Biochemist: The target is a DUF2505 domain-containing protein from Mycolicibacterium confluentis: MESAASIEQIYGAFATRDYWLARIAEFGGTARLEKFAVDSNGLVLTVVANDLRPEGLPRPVAKIFPREWRVVQEETWSPVNGSEFRGRISTVSHGAPGGGSGTAVVVPTPDGSRMKCKATVEFKVPLIGGQIENLMGRSLIQSISILQDFTTSWIADNF

The starting design is a 65-residue minibinder: MSELSAIVQQAMIDGLKIAAFKKKSKELGIKRVTVEYDSLTKIADIEIENSKGEIYKLKAKLKSN

Computed backbone of the complex, before any changes:
Amino acid sequence: MESAASIEQIYGAFATRDYWLARIAEFGGTARLEKFAVDSNGLVLTVVANDLRPEGLPRPVAKIFPREWRVVQEETWSPVNGSEFRGRISTVSHGAPGGGSGTAVVVPTPDGSRMKCKATVEFKVPLIGGQIENLMGRSLIQSISILQDFTTSWIADNF
Amino acid sequence: MSELSAIVQQAMIDGLKIAAFKKKSKELGIKRVTVEYDSLTKIADIEIENSKGEIYKLKAKLKSN
């Protein structure tokens, strides 16, 4: 089922500081909203800093995980222009190698809206690991789905 | 944090977790992960490049409730 929220409702949520704070409180752990701005044209800028040292890692993993891993993510979201709006993300990592970037477009559907995303994460030094196809696929889709459900619920509760 | 940030953050976390779990393995490391996601179909097309430059592709879809 696609999102029941219109593209105007989704943009409206992204242009609302309290949306980002509620999302961080629900899912962000140590994340902090370091900047939120909407300029005179409706361009949204957010900066979120997060300490990504996972808690609850199994002890063998926790012993070799980076002792400090802080990530700063910058996002911009354009105003609705005709029949769409667009987003960009840039991510800088401290304590572990790597970074990420991505884009999104949000378009209307007959029953609401549709978001299409493309994102790339690069690791500047090779990570030691195995075949990961099923492990990463399930984890990524669950995270995306949970956040989309949260956004739809927040819109329903606040609009 | 948007769906974009969730994709990037989760890919970074998962890559490091996998590397840490399998540090004694002879398996190759991860160089790059690319994800394309469509909220209509709820399918993520995932492309993983290892340290030798080999490309592995997969699709992930959220199972029904």

How does it sit?

Structural biologist: Its helix lies across the target's sheet and against a target helix, while its first strand pairs with the target strand running from Met115 to Phe123. Every structure and effect here comes from computational prediction of the interface, not from measurement.

Biochemist: What happens with the binder changes Met1 to Lys and Ala11 to Lys?

Structural biologist: They are predicted to impair binding. The candidate cannot be placed reliably, though a charge may be unwelcome where the helix's Ala11 met target Val121.

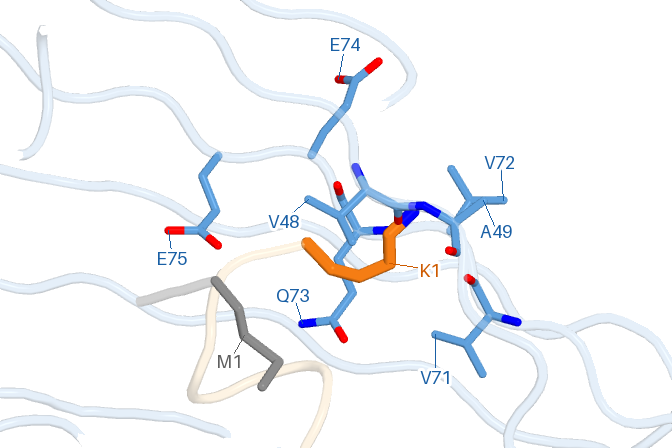
Met1 to Lys, overlaid on the earlier pose near target Gln73 and Glu75, with the old side chain gray, the new orange and target residues blue. Only one of the repeated predictions is pictured each time, with dashes for its possible hydrogen bonds; the description keeps to bonds found in a majority of the models.

Biochemist: And Leu16 to Tyr, in the helix?

Structural biologist: This is expected to be a stronger binder and becomes the working design. Tyrosine keeps leucine's contacts with target Phe65 and Trp69, trades Leu127 for Ala96, and hydrogen-bonds to the target's Pro97 backbone. A ring with a polar tip seems to suit these loops.

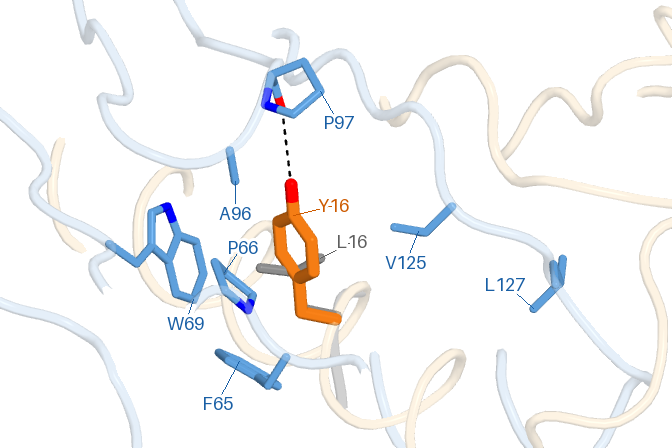
Leu16 to Tyr among target Phe65, Trp69, Ala96 and Pro97.

Biochemist: Ser39 to Val, just past the first strand?

Structural biologist: That is predicted to impair binding. Valine adds backbone bonds to target Met1 and Glu2, but lacks the hydroxyl that bonded to the target's Met115 backbone, which may be the cost.

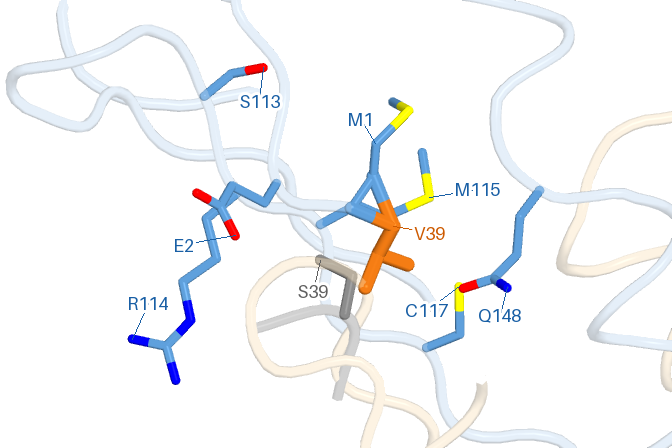
Ser39 to Val near target Met1, Glu2 and Met115.

Biochemist: What about Thr34 to Ile with Ala44 to Leu, both on strands?

Structural biologist: Predicted binding is about the same, so neither is kept. Both positions gain packing, Ile34 on target Lys118 and Leu44 on target Leu140 and Ile144. Losing binder Glu36's salt bridge to that lysine may offset this.

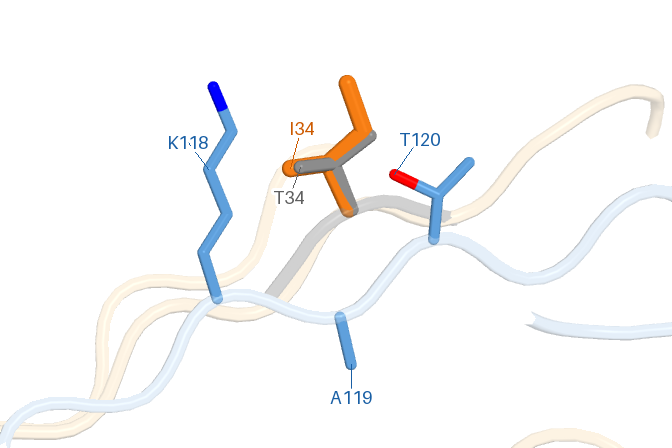
Thr34 to Ile beside target Lys118, Ala119 and Thr120.

Biochemist: Ala20 to Thr and Lys23 to Val, around the helix's end?

Structural biologist: A weaker binder is expected. Thr20 keeps target Phe65 and adds Val61, while Val23 newly reaches target Ile64. These gains don't explain the decline.

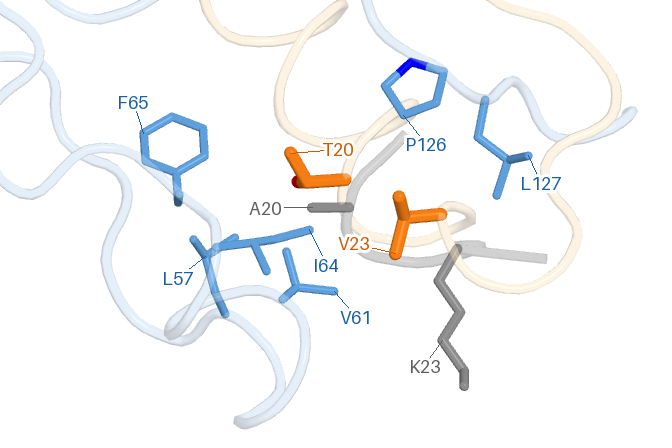
Ala20 to Thr and Lys23 to Val near target Val61, Ile64 and Phe65.

Biochemist: Leu4 to Arg and Ala19 to Arg, in the helix?

Structural biologist: Together they are predicted to impair binding severely, leaving the pose uncertain. Ala19 had no consistent partner, but Leu4 nestled among target Trp77, Ile89 and Cys117. Burying a charge there is a plausible cause, though the changes aren't separated.

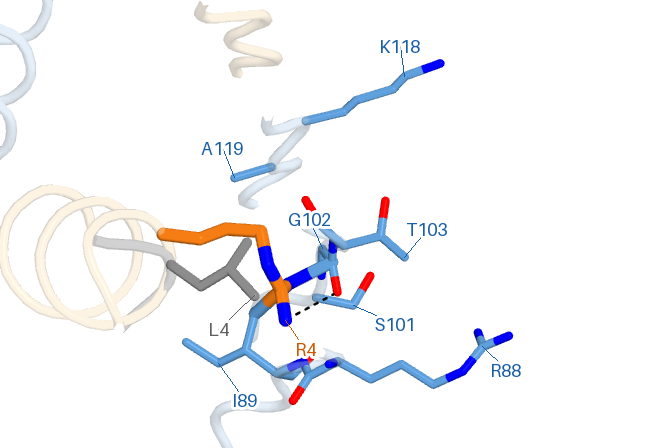
Leu4 to Arg by target Arg88, Ile89 and Gly102.

Biochemist: How do Ser2 to Trp and Ala20 to Met fare?

Structural biologist: This candidate is expected to be a weaker binder. Met20 adds target Ile64, but Trp2 abandons serine's hydrogen bond to target Glu75 and contact with Trp77, resting on target Ile144 instead. The serine's site may be too small for it.

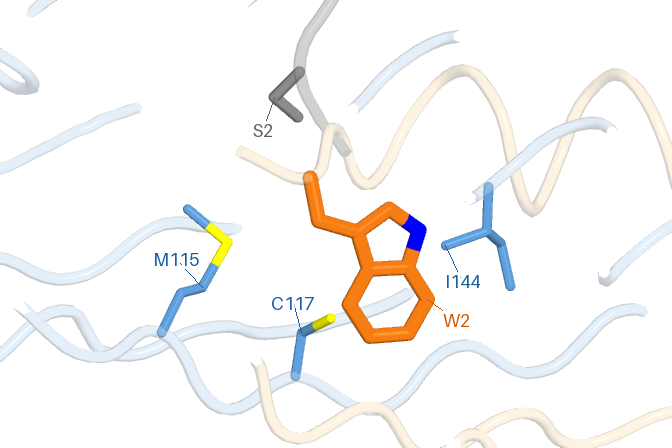
Ser2 to Trp near target Met115, Cys117 and Ile144, with the old binder overlaid on the new pose.

Biochemist: Lys42 to Asn and Leu58 to Ser, on the second and third strands?

Structural biologist: Binding is predicted to hold steady, and the working design stays. Asn42 loses lysine's contact with target Glu2, while Ser58 still meets target Glu133, suggesting neither original side chain is essential.

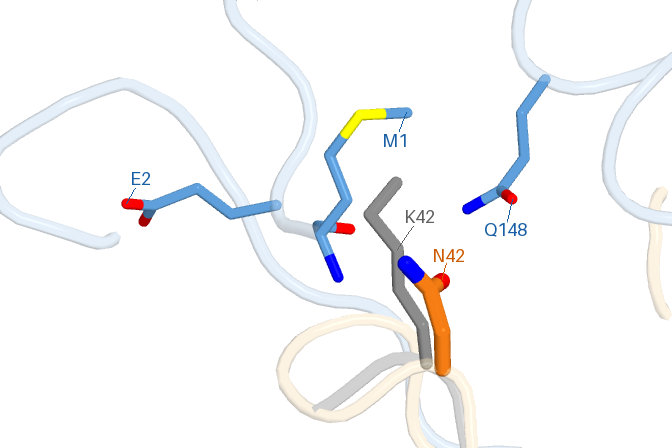
Lys42 to Asn near target Met1, Glu2 and Gln148.

Biochemist: Ser39 to Ala?

Structural biologist: It is predicted to impair binding. Like valine, alanine loses the side-chain bond to the target's Met115 backbone. Since alanine is small, the missing hydroxyl is a likelier explanation than crowding.

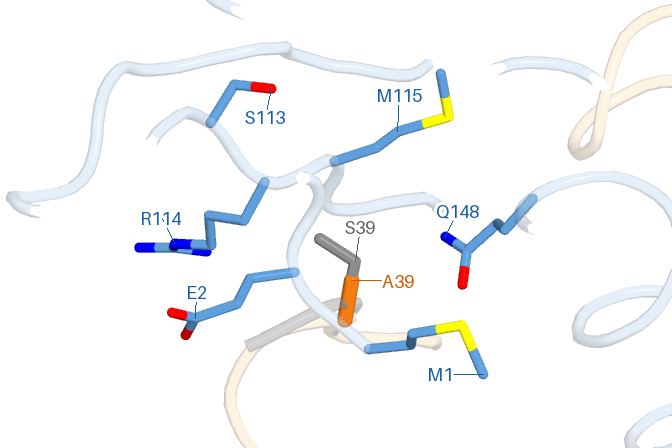
Ser39 to Ala beside target Arg114 and Met115.

Biochemist: Arg32 to Met and Thr34 to Gln, along the first strand?

Structural biologist: The result is expected to be a weaker binder. Both new residues touch target Thr120, but salt bridges disappear between Arg32 and target Glu122, and between binder Glu36 and target Lys118. Charge pairing probably helps along this edge.

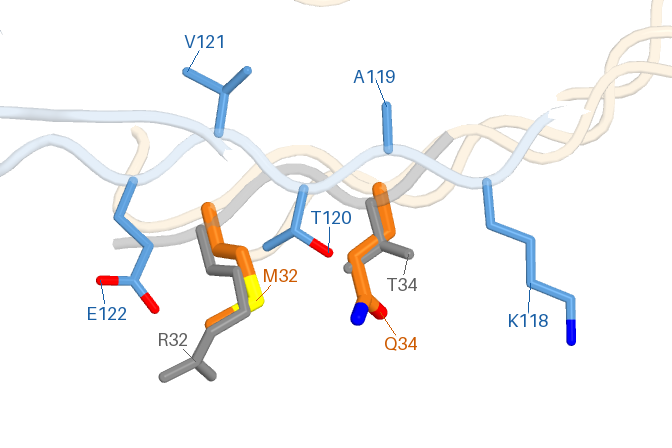
Arg32 to Met and Thr34 to Gln opposite target Lys118, Thr120 and Glu122.

Biochemist: Ser5 to Gly in the helix, with Ile30 to Leu in a loop?

Structural biologist: No real shift in binding is predicted, so both are dropped. Gly5 exchanges serine's hydrogen bond to target Glu75 for a backbone bond to target Gln73. Leu30 retains target Phe123 and adds Leu127 and Ile132.

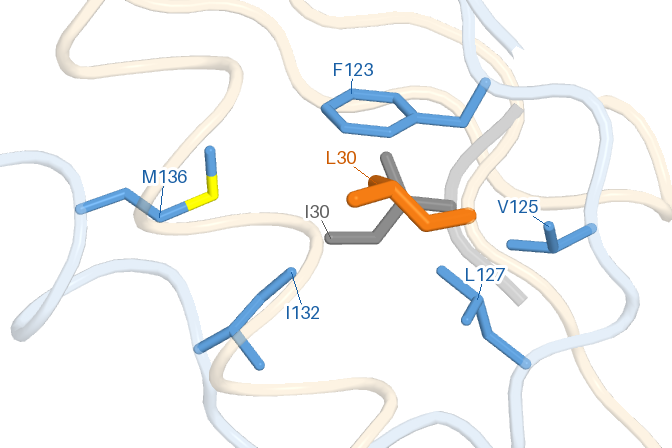
Ile30 to Leu among target Phe123, Leu127 and Ile132.

Biochemist: Ala11 to Thr with Thr34 to Ile?

Structural biologist: The pair is predicted to improve binding, and both enter the working design. Thr11 keeps alanine's contact with target Val121 and also reaches Phe123, while Ile34 only grazes the target strand. Fuller packing may help, but neither change can be credited alone.

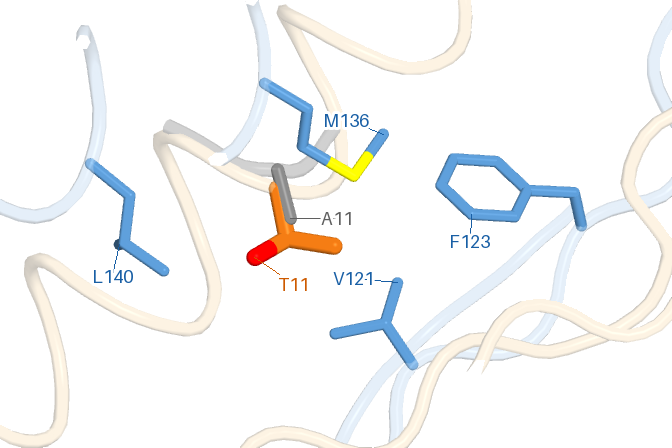
Ala11 to Thr against target Val121 and Phe123.

Biochemist: Lys42 to Arg, plus Ala60 to Ser on the third strand?

Structural biologist: Expected binding is similar, and neither carries forward. Arg42 stays peripheral, while Ser60 gains a hydrogen bond to the target's Gly137 backbone but loses target Ile141, perhaps an even trade.

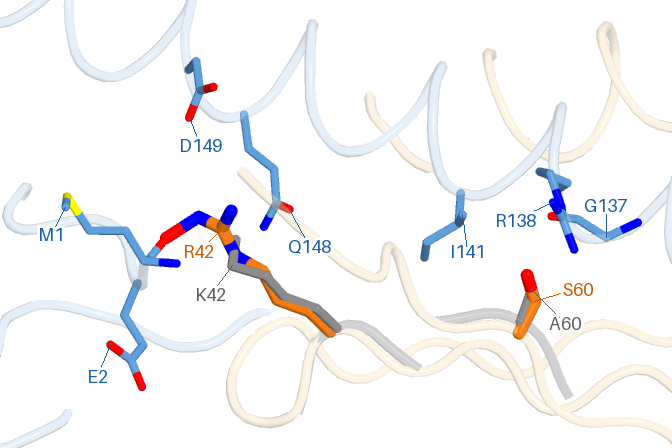
Lys42 to Arg and Ala60 to Ser near target Gly137, Ile141 and Gln148.

Biochemist: Thr11 back to Ala, with Phe21 to Arg at the helix's end?

Structural biologist: Predicted binding hardly moves, so the working design stands. Ala11 loses target Phe123, and Arg21 loses a backbone bond to target Gly130. Hydrogen bonds gained elsewhere may compensate, but threonine doesn't look indispensable.

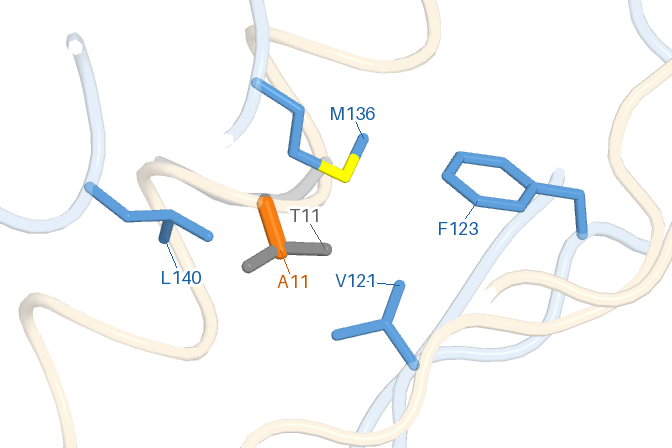
Thr11 to Ala beside target Val121 and Phe123.

Biochemist: Lys22 to Asn, after the helix, and Ala44 to Leu?

Structural biologist: This candidate is expected to be a stronger binder, and both changes stay. Asn22 gives up lysine's contact with target Ile128, while Leu44 settles against target Leu140, Ile141 and Ile144, a hydrophobic patch alanine scarcely reached. That looks favorable, but the earlier pair containing Leu44 was neutral, so the credit is uncertain.

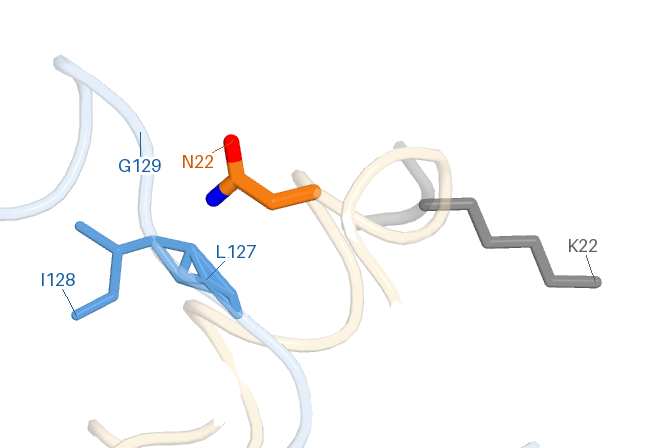
Lys22 to Asn by target Leu127, Ile128 and Gly129.

Biochemist: Ile18 to Ser, in the helix?

Structural biologist: Binding is predicted to be essentially unchanged, and serine isn't adopted. It keeps target Ile132 but loses Leu135 and Met136, so hydrophobic bulk seems optional here.

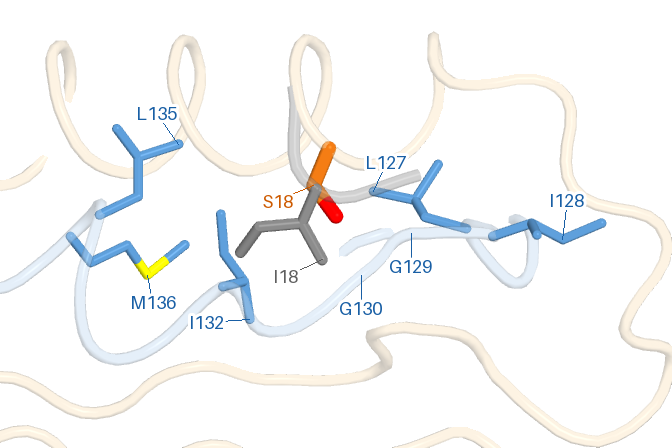
Ile18 to Ser near target Ile132, Leu135 and Met136.

Biochemist: Ser5 to Gly with Ile18 to Asn?

Structural biologist: These are predicted to improve binding and join the working design. Gly5 loses the bond to target Glu75 but retains the backbone bond to target Gln73. Asn18 also keeps target Ile132, trading Leu135 and Met136 for Gly129 and a hydrogen bond to the target's Gly130 backbone. Its amide may suit that loop, although glycine could contribute too.

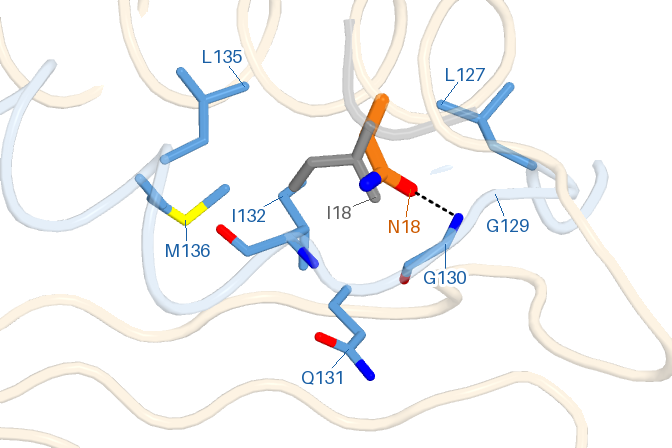
Ile18 to Asn beside target Gly129, Gly130 and Ile132.

Biochemist: Val33 to Leu, on the first strand?

Structural biologist: A weaker binder is expected, so valine stays. Leucine preserves backbone pairing with target Val121 and contact with Met136, and adds target Phe123. However, binder Asn18 loses its bond to target Gly130, and binder Thr11 loses target Met136, suggesting the larger side chain nudges the helix.

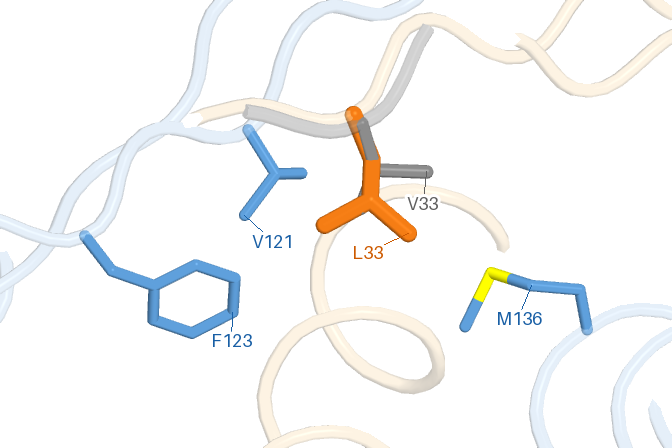
Val33 to Leu among target Val121, Phe123 and Met136.

Biochemist: Which design comes out best overall?

Structural biologist: It carries Gly5, Thr11, Tyr16, Asn18, Asn22, Ile34 and Leu44. Its interface is confidently modelled, and it is expected to be a far stronger binder than the starting design: MSELGAIVQQTMIDGYKNAAFNKKSKELGIKRVIVEYDSLTKILDIEIENSKGEIYKLKAKLKSN

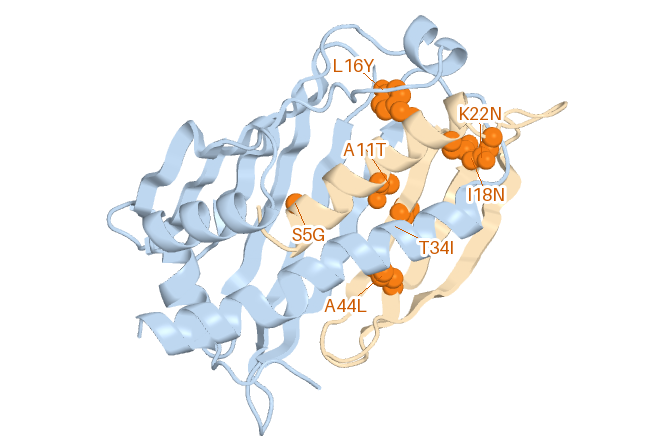
The final complex, with the target pale blue, the binder pale orange and side chains differing from the start as orange spheres.

Biochemist: So what does this target want from a binder?

Structural biologist: The predictions favor a strand, binder residues 31 to 39, paired with the target's sheet edge, beside a helix with hydrophobic Leu4, Val8 and Met12. Along that edge, they favor compact Val33, a hydroxyl at 39 for the target's Met115 backbone, and probably a positive charge at 32 facing target Glu122.

Tyrosine at binder position 16, against target Phe65 and Trp69, is the clearest gain. With support only from paired changes, they also favor an amide at 18 near target Gly130 and leucine at 44 against the target helix. Small, uncharged residues appear to suit binder positions 2, 5 and 11, while 42 and 58 seem tolerant.

They disfavor removing the Ser39 hydroxyl or enlarging Val33 to leucine. Paired changes also caution against positive charges at binder positions 4 and 11, and against larger side chains at 2 and 20.